Scientist: The binder covers a largely helical surface formed by stretches near both ends of the target, a putative DNA-binding transcriptional regulator.

The target sequence is MVSKKLIANAEAAASFLTLMGNEKRLLIMIYLADGEMSVGAIAEKVLLSQSALSQHLAKLRALDLVETRRDRQMIYYSCKSDAVRELLSTLDGILGEGELSQMAYRPRRSGT

The starting design, a 94-residue minibinder, is SEVRRLRRRFRRLQRRIFRRVRAGDTSSEELFDLLEEAADTLVELVENMDEEDIEDIIIAFIRWIGLVFILNFLIRRASGENRRRLRRILRRVN

A model of the two together, with the target as the first chain:
Amino acid sequence: MVSKKLIANAEAAASFLTLMGNEKRLLIMIYLADGEMSVGAIAEKVLLSQSALSQHLAKLRALDLVETRRDRQMIYYSCKSDAVRELLSTLDGILGEGELSQMAYRPRRSGT
Amino acid sequence: SEVRRLRRRFRRLQRRIFRRVRAGDTSSEELFDLLEEAADTLVELVENMDEEDIEDIIIAFIRWIGLVFILNFLIRRASGENRRRLRRILRRVN
Repeated sequence: MVSKKLIANAEAAASFLTLMGNEKRLLIMIYLADGEMSVGAIAEKVLLSQSALSQHLAKLRALDLVETRRDRQMIYYSCKSDAVRELLSTLDGILGEGELSQMAYRPRRSGT
Repeated sequence: SEVRRLRRRFRRLQRRIFRRVRAGDTSSEELFDLLEEAADTLVELVENMDEEDIEDIIIAFIRWIGLVFILNFLIRRASGENRRRLRRILRRVN
């Protein structure tokens, strides 16, 4: 059935979720989903040094989740991945205001 | 394409499901009908997706996790026939 086919491909999903399972990388992609941002702007928003941000951006580039645009001496990043957009949309649905967010705000041993 | 059409339909169903649950609906017939339609659409989506397209697989996986999460949330709040119906829907996507 559905789960059988998806479980057979769990490694790809696990690699993606492992990458996205970092607070700073999740915040970076939340901001980039709204539009492109320069490296300096991203660092300011997520409260990272440019050195620390560079390491996170390299990991996002390695899985092709972001794209870059150069304008003179500025480099701009944007979200390239429909999988990231789908993850963020699903999390917003689950963590948004209302009955579902009660479980998210008071996590227990089960949430599935 | 058929996969893109199924993706759009699932997204619409999921948005309606989230909206209802966030508004406090955990037991209406309309909610359960939406869940059944979403489960059927997910089954069809996975059956028609390109298994060599890594991004398609990840998206399907995320949607499956999201649907399973909300079904389990509702099952914990349900009893009697509502719980049995929700478990039947869950079994369809497992």

How do they meet?

Colleague: The structures and outcomes here all come from computation, with no experimental measurement. The binder's helix 3 lies across target L6, F16, A83 and L87 and reaches E99. Its helix 2 meets target V2 and K5, while helix 1 covers target G93. Each mutant is built on and compared with the incumbent, the best design so far.

Scientist: What does M49V do, in the loop after helix 2?

Colleague: Predicted binding is about unchanged, so the incumbent stays. Methionine only grazes target L6. Valine makes a backbone hydrogen bond to target K5, but binder E51 loses its salt bridge to that lysine, perhaps an even trade.

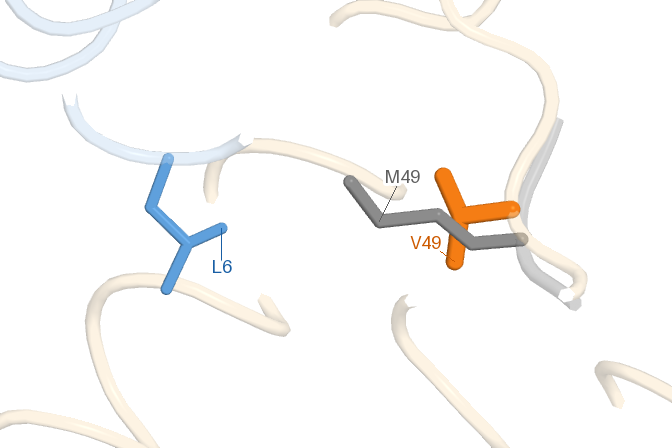
M49V beside target L6, with the old side chain gray, the new one orange and target residues blue. Here and below, any dashes link polar atoms that lie close in one sampled model; the description keeps to bonds found in a majority of the models.

Scientist: And I62Y, in helix 3?

Colleague: That is a far poorer predicted binder. Isoleucine nestles against target F16, E86 and L87, whereas the mutant cannot be placed reliably. The site probably lacks room for tyrosine's ring and hydroxyl.

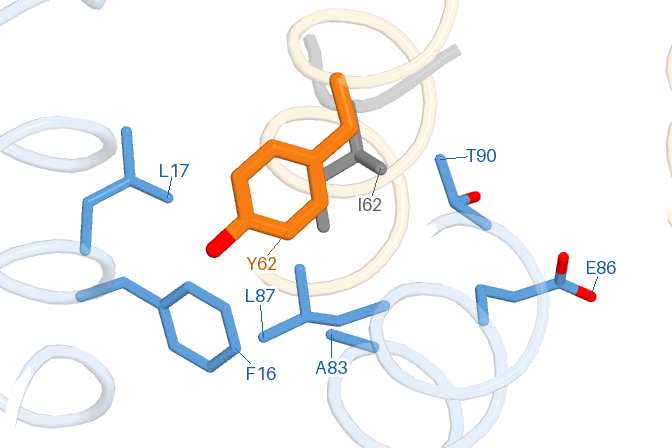
I62Y among target F16, E86 and L87.

Scientist: What about E47N, in helix 2?

Colleague: It is a comparable predicted binder and is not kept. Both side chains only brush target K5, suggesting that the negative charge contributes little.

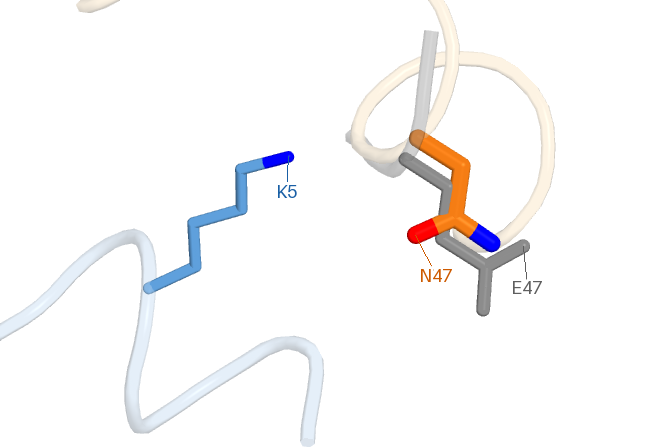
E47N beside target K5.

Scientist: How does W64Q+I65R fare, in helix 3?

Colleague: The pair makes a poorer predicted binder. Tryptophan covers target S3 and L6, while glutamine meets target V2 instead. Neither residue at binder position 65 has a stable contact. Losing the broad ring may be the cost, but the edits aren't separated.

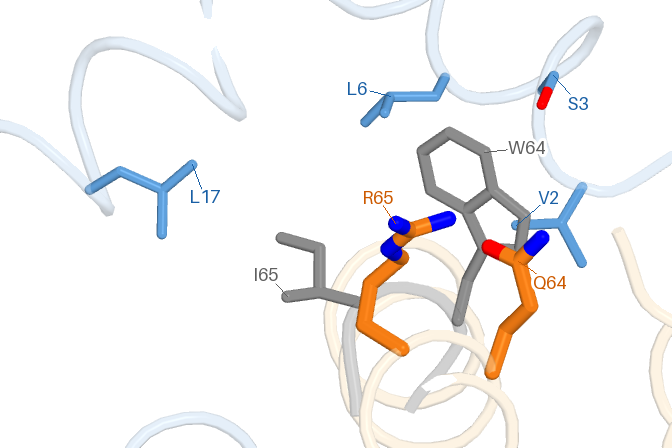
W64Q+I65R with target V2, S3, L6 and L17.

Scientist: And F18M+I58L, in helices 1 and 3?

Colleague: Predicted binding holds level, and the incumbent remains. Methionine keeps target G93 and L100 but loses T90; leucine keeps target F16 and A83 and adds A13. Both edits preserve hydrophobic character, which may explain the tolerance.

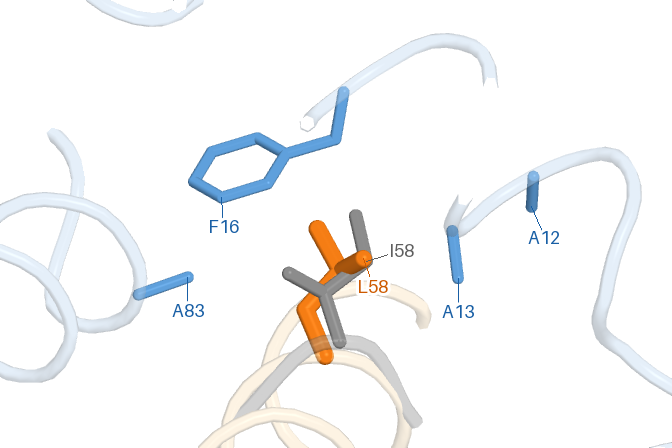
I58L among target A13, F16 and A83.

Scientist: What of R22E+F69L+N72L, across the same helices?

Colleague: This mutant is a poorer predicted binder. Binder position 22 leaves target G96 and puts an acid near target E99. The smaller L69 scarcely reaches target I94, where phenylalanine rests, and binder position 72 has no lasting contact either way. Charge repulsion or thinner packing could be responsible.

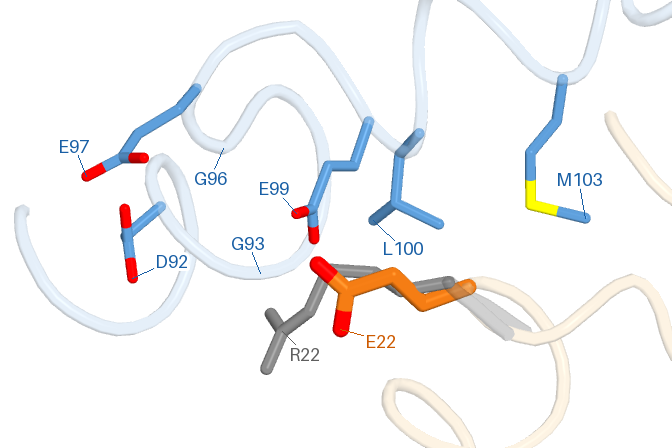
R22E near target G96 and E99.

Scientist: What happens with E47D?

Colleague: It is neither a better nor a poorer predicted binder, so the starting design stays. The shorter acid skims target K5 just as glutamate does.

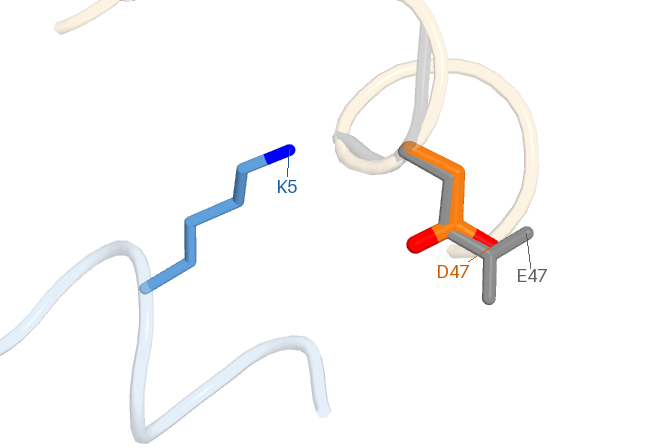
E47D beside target K5.

Scientist: And I58W, in helix 3?

Colleague: It is a better predicted binder and becomes the incumbent. Tryptophan retains isoleucine's contacts with target F16 and A83, reaches target L65, and hydrogen bonds to the backbone of target A12. Its large ring and NH donor seem to use space and a polar partner that isoleucine and leucine cannot.

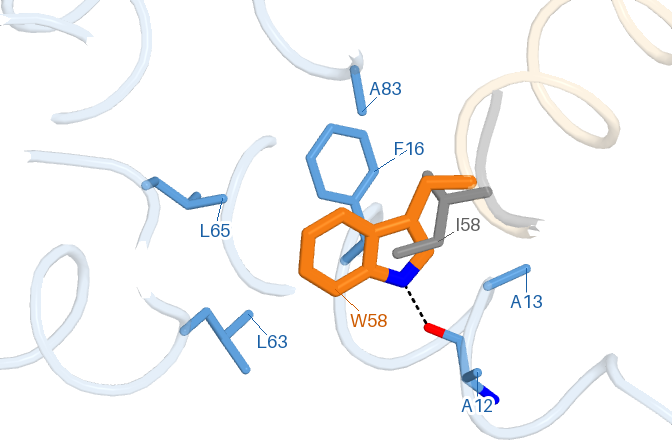
I58W among target A12, F16, L65 and A83.

Scientist: How about G24R+R63Y, in a loop and helix 3?

Colleague: Together they give a better predicted binder, and both carry forward. Binder position 24 has no persistent contact before or after. Tyrosine still lies against target E86, exchanging arginine's salt bridge for a hydrogen bond, and binder R7 gains a salt bridge to target D82. This pair alone cannot tell us which edit matters.

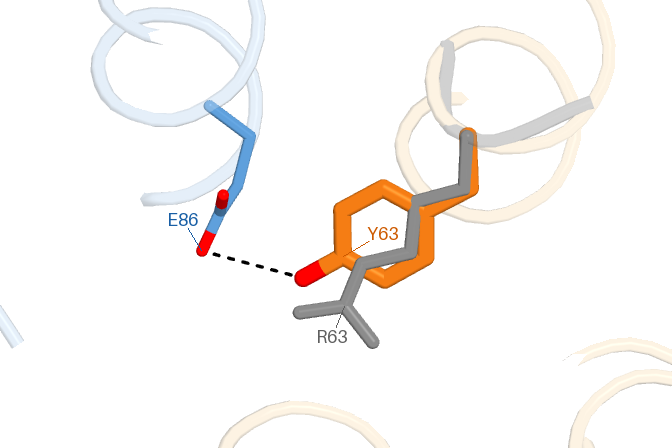
R63Y beside target E86.

Scientist: What does F18Q+I54D do, in helices 1 and 3?

Colleague: It yields a poorer predicted binder. The incumbent's F18 covers target G93 and I94, but glutamine keeps only G93. Aspartate largely gives up isoleucine's contact with target A12. Both put polar groups against nonpolar surface, a plausible cost.

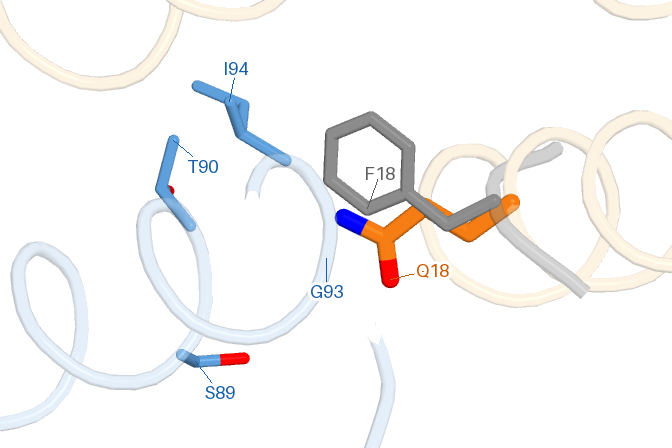
F18Q near target T90, G93 and I94.

Scientist: And F18R+N94S, which also changes the binder's C terminus?

Colleague: A far poorer predicted binder results. Arginine keeps target G93 but loses I94, and binder R22 loses a salt bridge to target D92. Serine hydrogen bonds through backbone to target S3, which asparagine only grazes here. A charge on the nonpolar patch may hurt, though the contacts don't explain so large a drop.

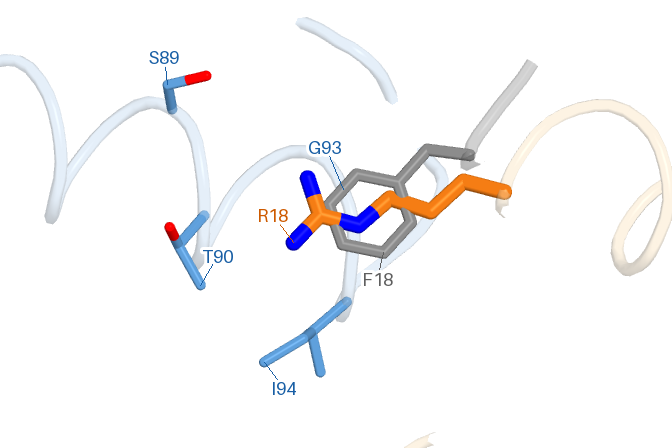
F18R near target T90, G93 and I94.

Scientist: What about reversing a charge in helix 3 with E55R?

Colleague: That makes a poorer predicted binder. Glutamate hydrogen bonds to target S81 and the backbone of D82 and A83, apparently capping the start of a helix, where exposed NH groups welcome an acid. Arginine cannot accept those bonds and merely brushes target D64.

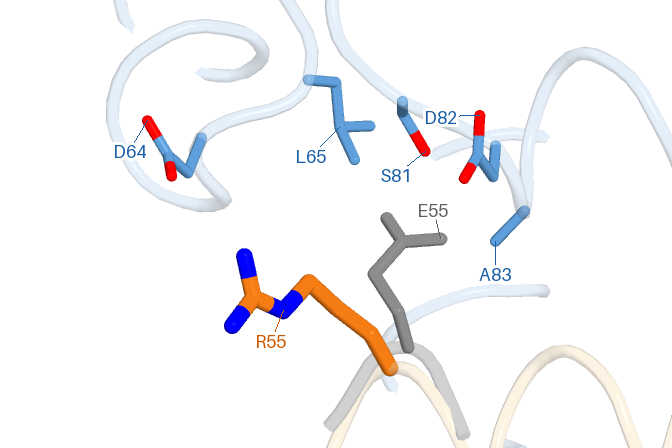
E55R with target D64, S81, D82 and A83.

Scientist: And I57N+F61I+F69R, all in helix 3?

Colleague: This is a much poorer predicted binder. In the incumbent, I57 meets target N9, F61 covers target L6 and A13, and F69 rests on target I94. The mutant has no dependable placement, perhaps because so much nonpolar packing is disturbed at once.

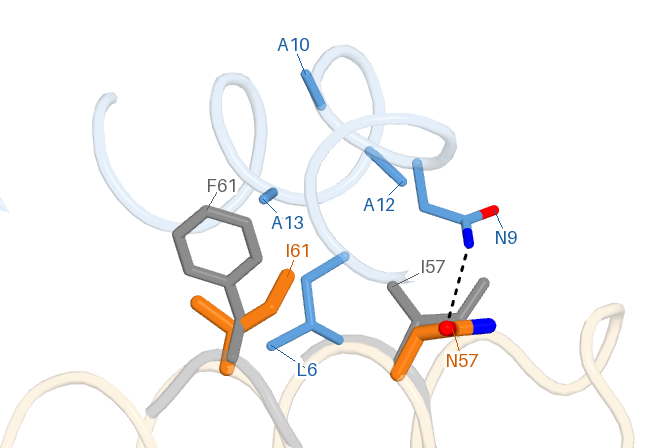
I57N+F61I near target L6, N9 and A13.

Scientist: How does Q14R+E47D+F61Y fare, with one edit per helix?

Colleague: It is a better predicted binder and takes over as incumbent. Where glutamine hardly reaches target S89 and T90, R14 forms a salt bridge with target E86 and a hydrogen bond to T90. Y61 keeps the ring's packing, adds target A10 and hydrogen bonds to the backbone of target L6. E47D stays peripheral and is neutral alone in the starting design, so the other two are likelier contributors.

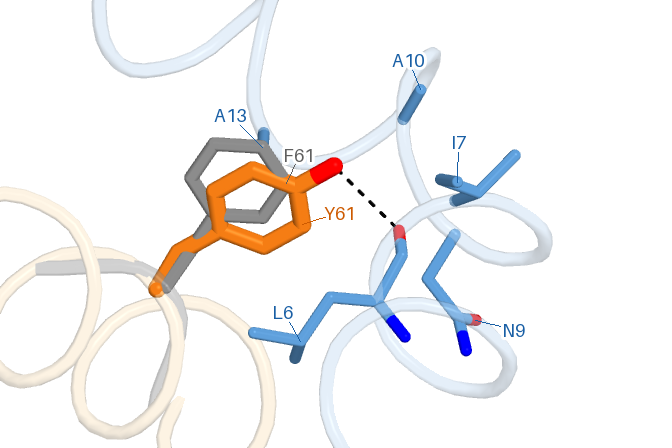
F61Y among target L6, A10 and A13.

Scientist: What about F18D by itself?

Colleague: The mutant is a poorer predicted binder. Aspartate retains target G93 but loses I94, and binder R14 loses its bonds to target E86 and T90. This single edit supports the inference that the patch prefers a sizeable hydrophobic side chain.

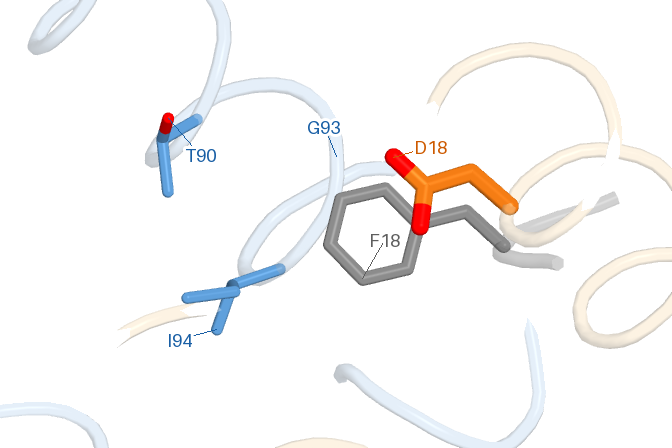
F18D near target T90, G93 and I94.

Scientist: And L42F, in helix 2?

Colleague: That gives a better predicted binder, the new incumbent. Leucine scarcely reaches target V2, while phenylalanine sits against it. The larger side chain probably closes a gap between nonpolar surfaces.

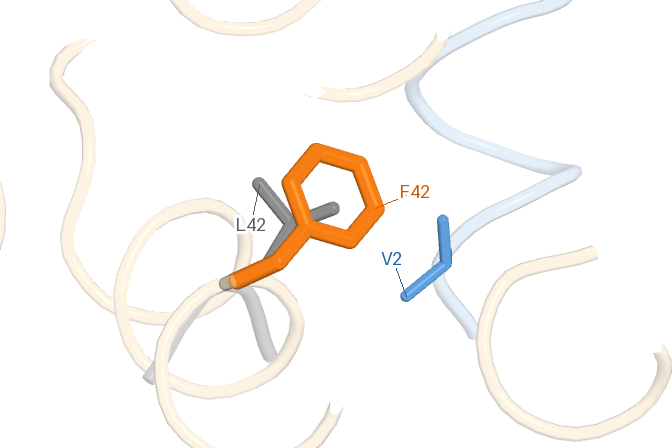
L42F beside target V2.

Scientist: What does W58D+N94S do?

Colleague: It produces a poorer predicted binder. Aspartate keeps target F16 but loses L65, A83 and the hydrogen bond to A12. Serine loses the backbone bond that the incumbent's N94 makes with target S3. An acid in tryptophan's hydrophobic pocket seems the larger problem, though neither edit is isolated.

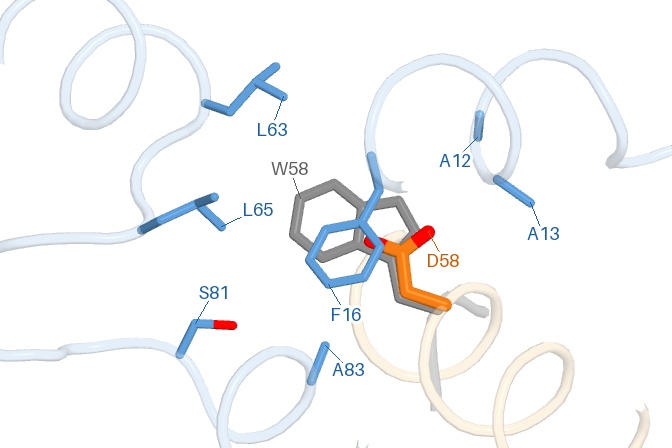
W58D among target A12, F16, L65 and A83.

Scientist: And Y63R, restoring the original residue?

Colleague: The reversal is a poorer predicted binder. Arginine replaces tyrosine's hydrogen bond to target E86 with a salt bridge, but binder R11 loses its own bridge and packing there. Tyrosine is therefore favored in this setting, possibly because another arginine competes for an acid already served by binder R11 and R14.

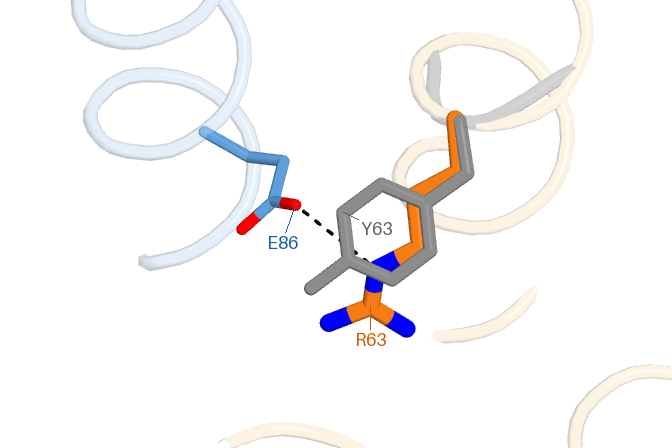
Y63R beside target E86.

Scientist: How about I54T+E55D+R77Q, along helix 3?

Colleague: They make a poorer predicted binder. Threonine loses a faint contact with target A12, and glutamine loses arginine's salt bridge to target E99. Aspartate keeps glutamate's charge but loses its hydrogen bonds to target S81, D82 and A83, probably through shorter reach. Any of these could contribute.

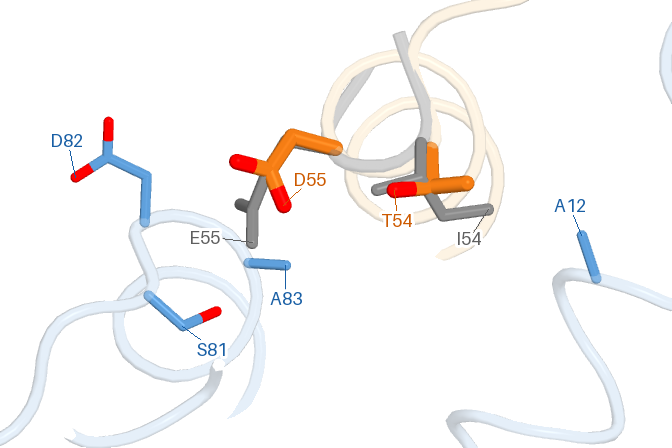
I54T+E55D with target A12, S81, D82 and A83.

Scientist: Which design is best overall?

Colleague: The one carrying Q14R+G24R+L42F+E47D+I58W+F61Y+R63Y, a far better predicted binder than the start, with a confidently modelled interface.

Its sequence is SEVRRLRRRFRRLRRRIFRRVRARDTSSEELFDLLEEAADTFVELVDNMDEEDIEDIWIAYIYWIGLVFILNFLIRRASGENRRRLRRILRRVN

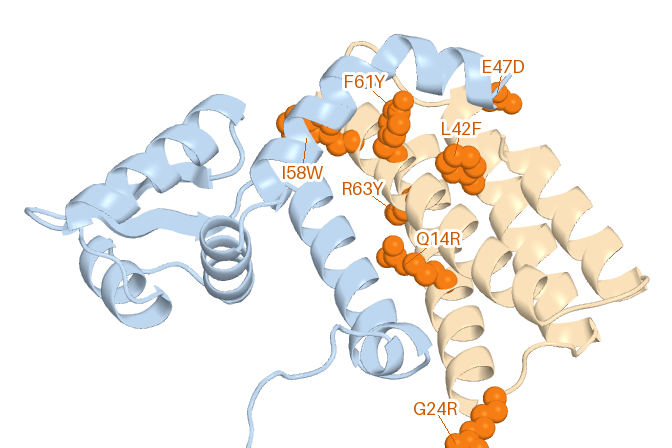
The final complex, with the target pale blue, the binder pale orange and side chains that differ from the start as orange spheres.

Scientist: So what does this target want from a binder?

Colleague: The predictions favor a hydrophobic face on helix 3, with aromatics that also hydrogen bond to target backbone: W58 to target A12 and Y61 to target L6. Beside them, they favor the compact I62 against target F16 and L87. On the flanks, they favor large nonpolar side chains, with F18 over target G93 and I94 and F42 against target V2. Binder W64 and F69 may help too, though that evidence comes from combined edits.

Among polar contacts, the predictions favor glutamate at binder position 55, reaching target S81 through A83, and Y63 sharing target E86 with binder R11 and R14. Binder position 47 tolerates the polar replacements tried. The changes to avoid in the binder are tyrosine at 62, arginine at 55 or 63 and, most likely, polar or charged residues at 18 or an acid at 58.